Designing a minibinder against a DUF177 domain protein

How can a small helical protein grip a surface that mixes charge with grease? This site, on a DUF177 domain-containing protein from Propionibacteriaceae, sets acidic side chains among hydrophobic patches, across strands, loops and a helix. A binder has to cover the nonpolar parts while leaving the polar groups with partners or access to water.

The target sequence is: MNARNLDLRDPWVVSVHRLLHGSGEQVALTESLPAPEGLGSPVLGVPEEAPVDLRIRLESVSEGILASGTVSAELVGQCSRCLAYITDRVVSDIQELYFHPGRGAGDEEDLLIVDDHIDLTRPVRDAIIVDLPFSPLCREDCLGLCPSCGADLNDDPDHDHGQAIDPRWAKLAEGIDLAGGDPDN

The starting binder, 64 residues long, is: SLQERIEELLRRFLEKGKMKRELVRMVAENGSEEDKAELQRVYKETVALAQEAWELREELKRLQ

A model of the two together, with the target as the first chain:
């Protein structure tokens, strides 16, 4: 049995002692916790140490502790088409069951109660990643960058892209002669 | 009964939870848009199951 020791100084590790041994059947947890490393995806995530707001209730059920509620946080990343820095906000639902020792299916992925504590990190990571796009956009209809010069097409959709790009590449384009600028069509 | 329905919802929640955990791992490793869409669907189902179970438990408390 590889029961994990929890770091009780970690703000994401919370006591459920009163819920397990007291008269209460549920506990409300309203917290703002510092984001752990790597919360979100490589392209859109919560900055480390930034506030993550939890509104969770914990309930004692026969199998263990049911954690349900919401998590919200600010996201930062870059648009997949125009590379603009973006900020966004995620609000995700959490619905997870932590098992009493010996009550789970024996699955390594089971969430467990350890020494009357639970670690909220993994449910929060899972909830947030579910709501994040693989390729985030600054807006749904982002036109992206001009492939010739890198101009932001959202600012100038009629941009003339045959003339200037990275100076090192301009010499390659000279042989094409876009100055004929098929203008009229 | 109300109690039996709550137990059924929790059983389904646990079943879907296993699928959810497997899909989270697949998406994190090398998932596709198809795997992501399936994860979102399963996650939505678990949220609905848990919400309904909670509502029924609150109703059961009022009847007692």
């Amino acid at each position: 049995m590889n029961a994990r020791n929890l770091d009780l100084r970690d703000p994401w590790v919370v006591s459920v002692h009163r819920l397990l041994h007291g008269s209460g059947e549920q506990v409300a947890l309203t917290e703002s916790l510092p984001a752990p490393e790597g919360l979100g995806s490589p392209v859109l995530g919560v900055p480390e140490e930034a506030p993550v707001d939890l509104r969770i209730r914990l309930e004692s059920v026969s199998e263990g502790i049911l954690a349900s509620g919401t998590v919200s946080a600010e996201l930062v990343g870059q648009c997949s088409r125009c590379l603009a820095y973006i900020t966004d906000r995620v609000v995700s639902d959490i619905q997870e069951l932590y098992f009493h020792p010996g009550r789970g299916a024996g699955d390594e992925e089971d969430l467990l109660i350890v020494d009357d504590h639970i670690d909220l990190t993994r449910p929060v990571r899972d909830a947030i990643i579910v709501d994040l796009p693989f390729s985030p956009l600054c807006r749904e209809d982002c036109l992206g960058l001009c492939p010739s010069c890198g101009a932001d097409l959202n600012d100038d959709p009629d941009h003339d892209h045959g003339q200037a790009i990275d100076p090192r590449w301009a010499k390659l384009a000279e042989g094409i002669d876009l100055a004929g600028g098929d203008p009229d069509n | 009964s109300l109690q039996e329905r709550i137990e059924e919802l929790l059983r389904r929640f646990l079943e879907k939870g296993k699928m959810k955990r497997e899909l989270v791992r697949m998406v994190a490793e090398n998932g596709s848009e198809e795997d992501k869409a399936e994860l979102q669907r399963v996650y939505k189902e678990t949220v609905a199951l848990a919400q309904e179970a909670w509502e029924l438990r609150e109703e059961l408390k009022r009847l007692q």

All structures and binding effects here are model predictions, not experimental findings. Every change is made in the binder, and each variant is built on and compared with the reference, the best design so far.

True or false: p.Leu39Met with p.Ala50Lys would boost predicted affinity? False; it goes down, and the starting design remains the reference. In the binder's second helix, Leu39 rests against target Val130 and Ala50 against target Gln95. The variant has no reliable modelled pose, so its contacts cannot be read. A long, charged lysine may fit poorly in alanine's place, but either change could be responsible.

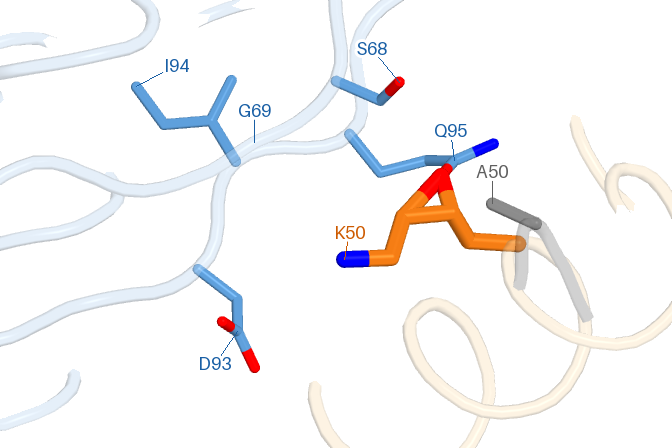
The p.Ala50Lys change near target Asp93 and Gln95, with the old side chain in gray, the new one in orange and target residues in blue. Throughout, dashed lines are the polar contacts of just the one model drawn; some don't hold up in repeat predictions, and the text doesn't count them.

Does p.Lys36Leu with p.Trp54His tend to improve or spoil predicted binding? It improves it greatly, and this variant becomes the reference. Leu36 gives up lysine's hydrogen bond to the backbone of target Leu132 but still lies against target Phe134. Further along the second helix, His54 keeps tryptophan's contact with target Arg57 and adds a hydrogen bond to target Glu59. Binder Gln40 also gains packing on target Val130, while binder Val27 leaves Phe134. A nonpolar residue by an aromatic ring and a polar one by charges both make sense, though the credit cannot be divided.

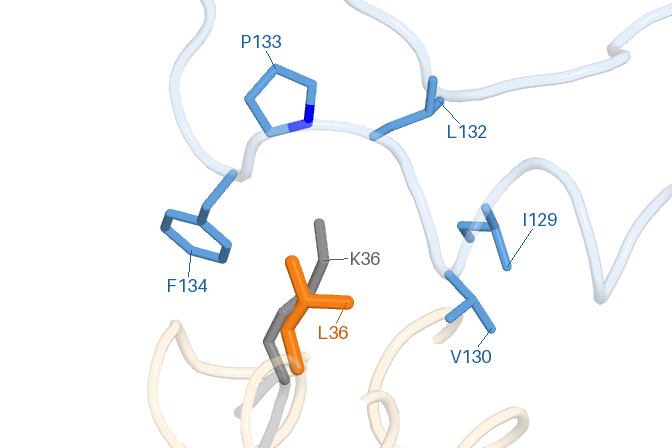
The p.Lys36Leu change beside target Val130, Leu132 and Phe134.

Does p.Lys18Phe enhance binding in the model? No, it reduces it, and the change is dropped. Lys18, in the first helix, has no lasting target contact, whereas phenylalanine reaches target Ala105. That loop also carries Asp107 and Asp110, so losing a positive charge nearby may cost more than the packing returns.

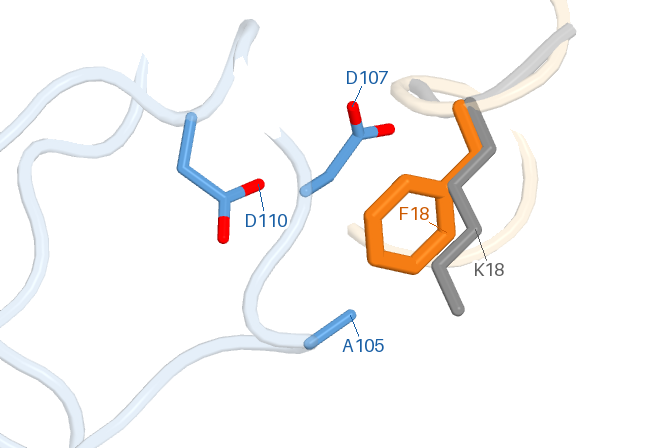
The p.Lys18Phe change near target Ala105, Asp107 and Asp110.

If p.Arg25His, p.Ala50Ile and p.His54Gln are introduced together, what happens to predicted binding? It decreases, so the reference stands. His25 replaces a salt bridge to target Glu109 with a hydrogen bond and packing. Gln54 bonds to target Ser68, abandoning target Arg57 and Glu59. Ile50 adds contact with target Leu66 while binder Phe13 loses it, which hints at crowding, but no change is isolated.

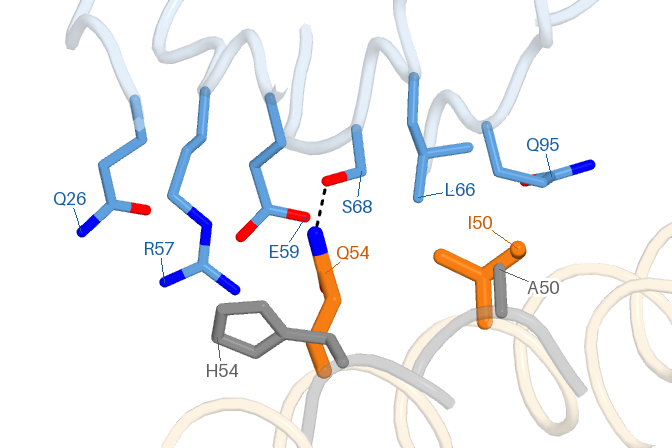
The p.His54Gln and p.Ala50Ile changes among target Arg57, Glu59, Leu66, Ser68 and Gln95.

Which direction does computed binding move with p.Ala50Ser? Downward, and alanine stays. Serine hydrogen-bonds to target Gln95 where alanine simply packs, and binder Arg57 loses a bond to the backbone of target Ser60. The new bond may not repay the cost of taking a hydroxyl out of water, and serine also favors a helix less.

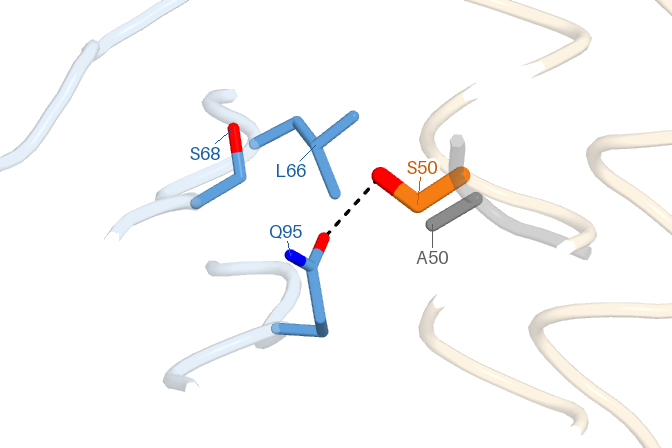
The p.Ala50Ser change near target Leu66, Ser68 and Gln95.

Suppose p.Val24Leu were present. Would the model predict a poorer binder? No, a better one, which becomes the reference. Both side chains extend from the first helix to target Asp126, and binder His54 now gains a hydrogen bond to target Arg57. Leucine's extra carbon may fill the space against the target helix more fully.

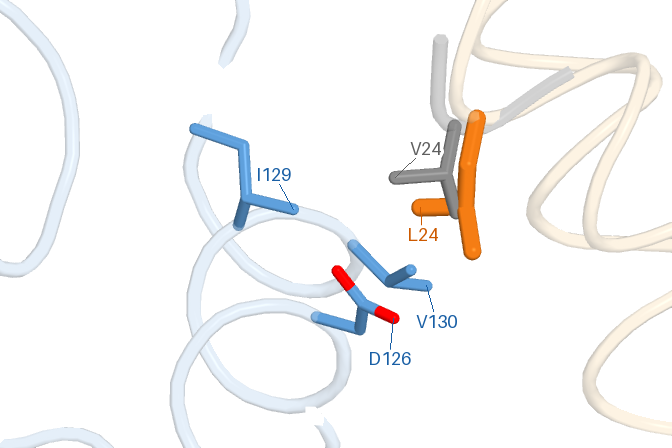
The p.Val24Leu change beside target Asp126, Ile129 and Val130.

True or false: p.Leu24Thr with p.Glu58Lys would raise predicted affinity? False; it falls sharply, and neither change is kept. Thr24 only grazes target Asp126, where leucine sits firmly. Lys58 removes a like-charge encounter with target Glu59 but finds no stable partner. Lost packing at position 24 is a plausible cause, although the lysine may contribute.

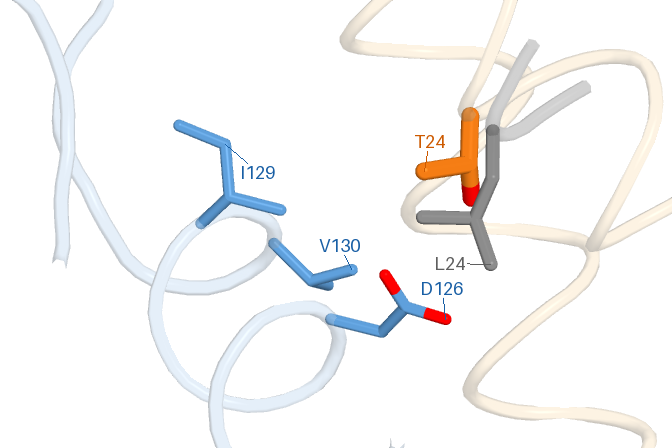
The p.Leu24Thr change beside target Asp126, Ile129 and Val130.

Would p.Lys20Arg, p.Glu33Met and p.Val47Ile together help or harm modelled binding? They harm it greatly and are discarded. Arg20 retains the salt bridge to target Glu96, Met33 still touches target Phe134, and Ile47 still meets target Asp93 and Gln95. These unchanged partners do not explain the loss.

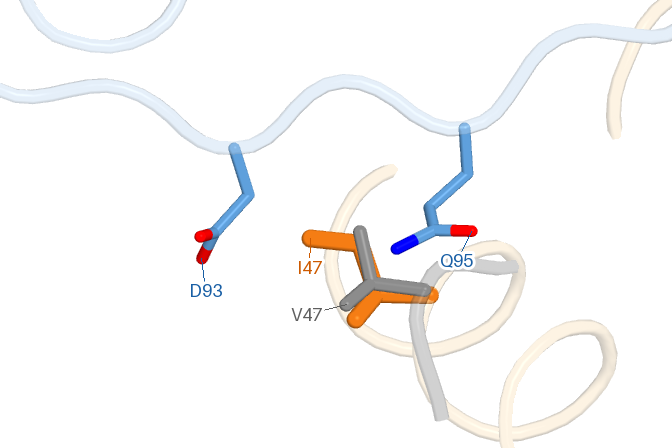
The p.Val47Ile change beside target Asp93 and Gln95.

Is p.Leu10Met predicted to enhance binding? Yes, it enhances it, and this is the new reference. Leu10, in the first helix, makes no consistent target contact, while the flexible methionine just brushes target Glu63. Binder Val47 meanwhile loses contact with target Asp93. Such small shifts leave the gain largely unexplained.

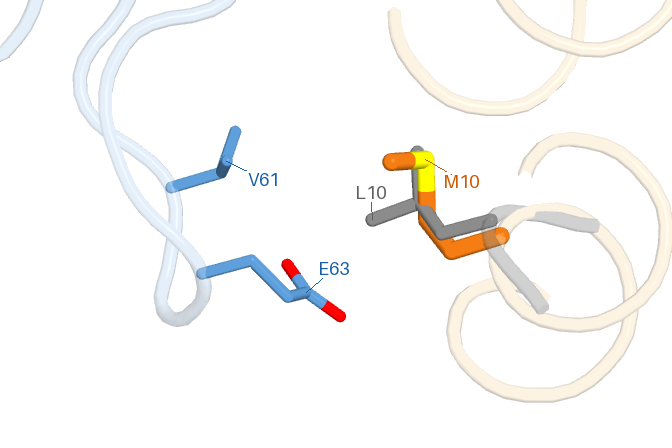
The p.Leu10Met change near target Val61 and Glu63.

What happens to expected binding when p.Arg25Gln is introduced? It stays about level, and arginine is retained. The salt bridge to target Glu109 disappears, and glutamine puts nothing lasting in its place. This ion pair on a target loop probably contributes little, perhaps because water competes well for both charges.

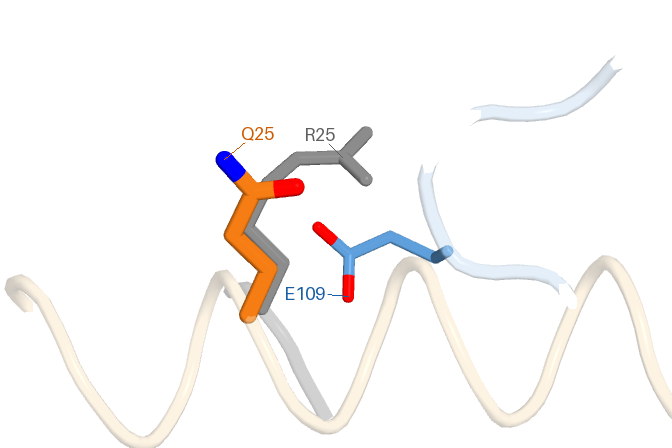
The p.Arg25Gln change near target Glu109.

Which way does predicted binding move with p.Lys20Arg, p.Leu36Ile and p.Lys61Pro? Steeply downward, so the reference holds. Arg20 keeps the salt bridge to target Glu96 but lacks lysine's hydrogen bond to the backbone of target Gln95. Ile36 stays against target Phe134. Pro61 loses the salt bridge to target Glu25 and may disturb the end of the second helix. Both variants carrying Arg20 fare much worse, which casts suspicion on it without isolating it.

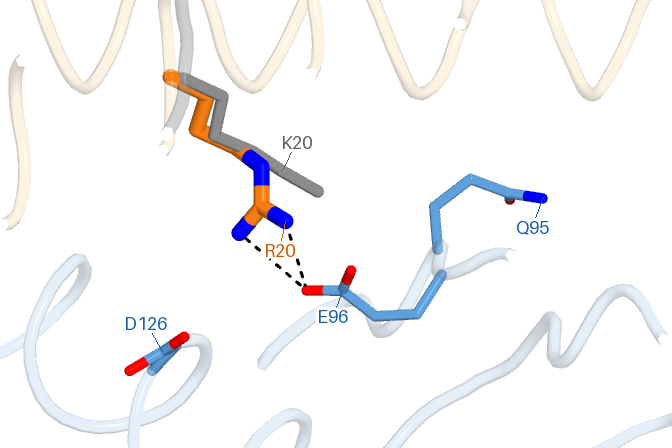
The p.Lys20Arg change near target Gln95, Glu96 and Asp126.

Suppose p.Glu33Lys and p.Tyr43Ile were present. Would predicted binding be poorer? No, about as good as before, and the reference is unchanged. Position 33 touches target Phe134 with either charge. Ile43 keeps contact with target Val130 but loses tyrosine's packing on target Asp93 and Ala127 and its bond to the Asp93 backbone. Binder Leu36 and Val47 pick up contacts with Val130 and Asp93 respectively, which may compensate.

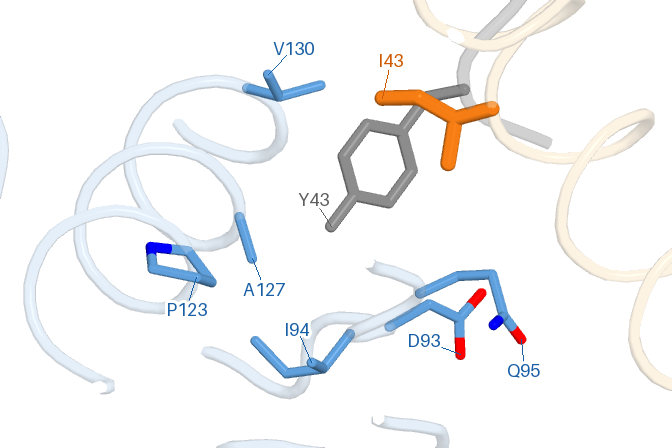
The p.Tyr43Ile change among target Asp93, Ala127 and Val130.

True or false: p.Leu36His with p.Thr46Gln would boost computed affinity? False; it stays roughly level, and the pair is set aside. His36 exchanges packing on target Phe134 for hydrogen bonds to the backbone of target Ile129 and Val130, possibly an even trade. Gln46, like threonine, only skims target Gln95.

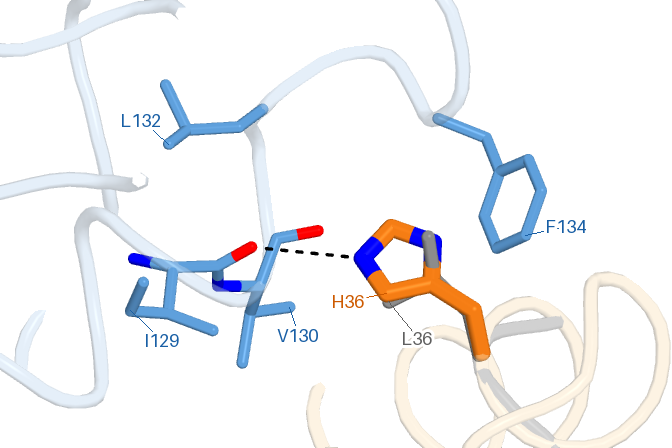
The p.Leu36His change near target Ile129, Val130 and Phe134.

Does p.Leu14Ile tend to improve or spoil predicted binding? It seems to do neither and is not adopted here. Leucine in the first helix contacts target Phe99, and isoleucine reaches both Phe99 and Leu97. Binder Phe13 gains contact with target Glu96, while binder Tyr43 loses packing on target Asp93. This hydrophobic patch appears to accept either isomer.

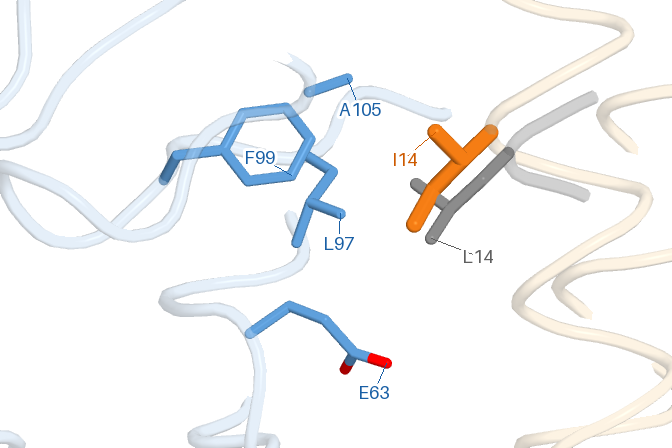
The p.Leu14Ile change beside target Leu97 and Phe99.

Does combining p.Leu14Ile, p.Tyr43His and p.Thr46Gln enhance modelled binding? Yes, and all three enter the reference. Ile14 again spans target Leu97 and Phe99, and Gln46 remains marginal at target Gln95. The smaller His43 lets go of target Ala127 but preserves the backbone bond to target Asp93 and the packing on Asp93 and Val130. Binder Met10 settles onto target Glu63, and binder Phe13 onto target Glu96. Since the other two changes appear earlier without benefit, histidine is a tempting explanation, but the gain may need the combination.

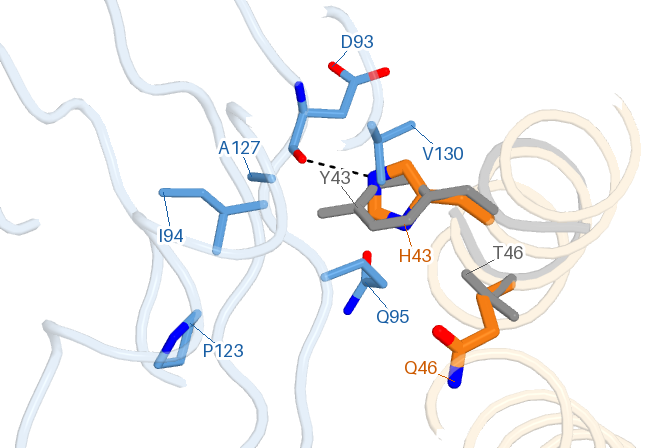
The p.Tyr43His and p.Thr46Gln changes near target Asp93, Gln95, Ala127 and Val130.

If p.Leu24Ile is introduced, what happens to predicted binding? It barely moves, and leucine stays. Both residues lie against target Asp126. With valine doing less well earlier, this suggests that nonpolar bulk matters more here than where the side chain branches.

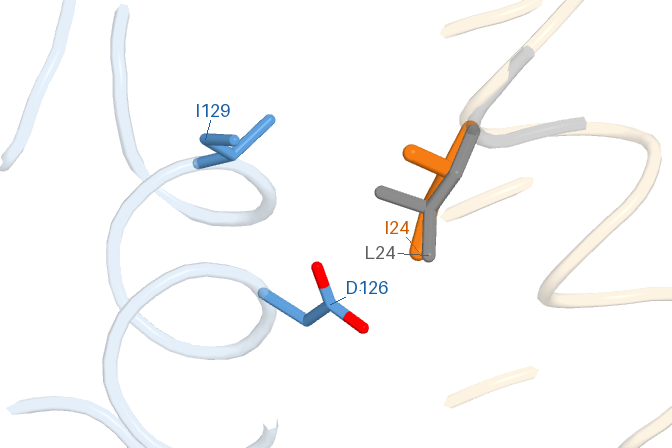
The p.Leu24Ile change beside target Asp126 and Ile129.

Which direction does computed binding take with p.Gln51Gly and p.Arg57Glu? Downward, so neither is carried forward. Gly51 loses a faint contact with target Arg57 and may loosen the helix. Binder Arg57 forms a salt bridge with target Glu59 and packs on it and on target Val61, and glutamate does none of this. Binder Met10 also leaves target Glu63. Reversing the charge near an acid is a likely cost, though not separable from the glycine.

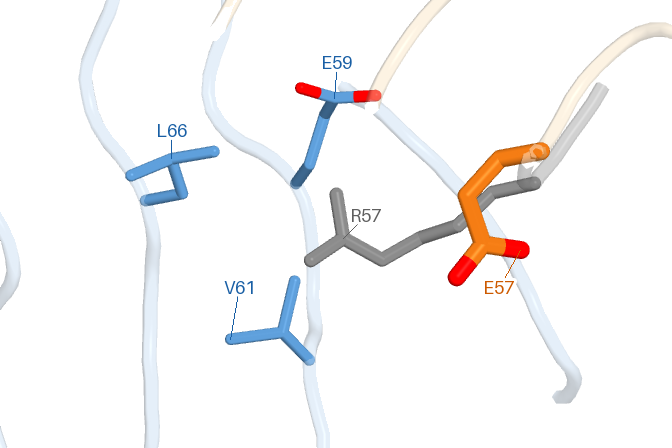
The p.Arg57Glu change near target Glu59, Val61 and Leu66.

The best design overall carries p.Leu10Met, p.Leu14Ile, p.Val24Leu, p.Lys36Leu, p.Tyr43His, p.Thr46Gln and p.Trp54His. It is predicted to bind far better than the start, with a confidently modelled interface.

Its sequence is: SLQERIEELMRRFIEKGKMKRELLRMVAENGSEEDLAELQRVHKEQVALAQEAHELREELKRLQ

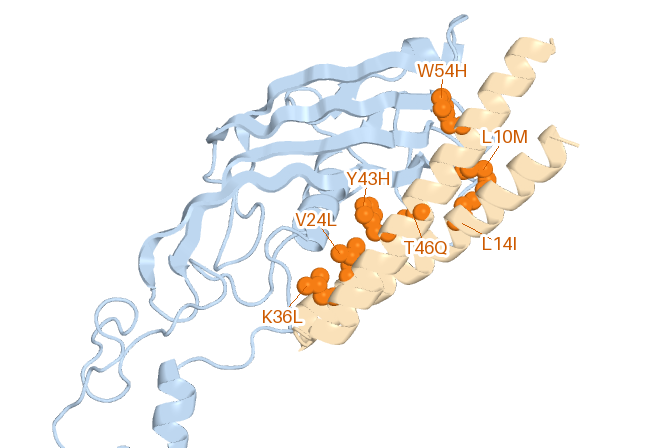
The whole final complex, with the target in pale blue, the binder in pale orange and side chains that differ from the start as orange spheres.

What does this target want from a binder? The predictions favor a largely nonpolar face on the first helix: Met10 by target Glu63, Phe13 over target Leu66 and Gln95 to Leu97, leucine or isoleucine at 14 by target Phe99, and either of those at 24 against target Asp126. On the second helix, the best model covers target Val130 with Leu39, Gln40 and His43, and meets target Gln95 with the compact Val47 and Ala50. Leu36 and His54 bring the largest predicted gain as a pair, although only His54 keeps a clear contact in the final model.

Around these, the predictions favor retaining binder Lys20, Arg57 and Lys61 opposite target Glu96, Glu59 and Glu25, though each is changed only in combination. The salt bridge from binder Arg25 looks dispensable. They disfavor phenylalanine at 18 and serine at 50 and, less certainly, bulk at 50, threonine at 24, arginine at 20, an acid at 57, and glycine or proline in the second helix. An added contact alone does not ensure better predicted binding.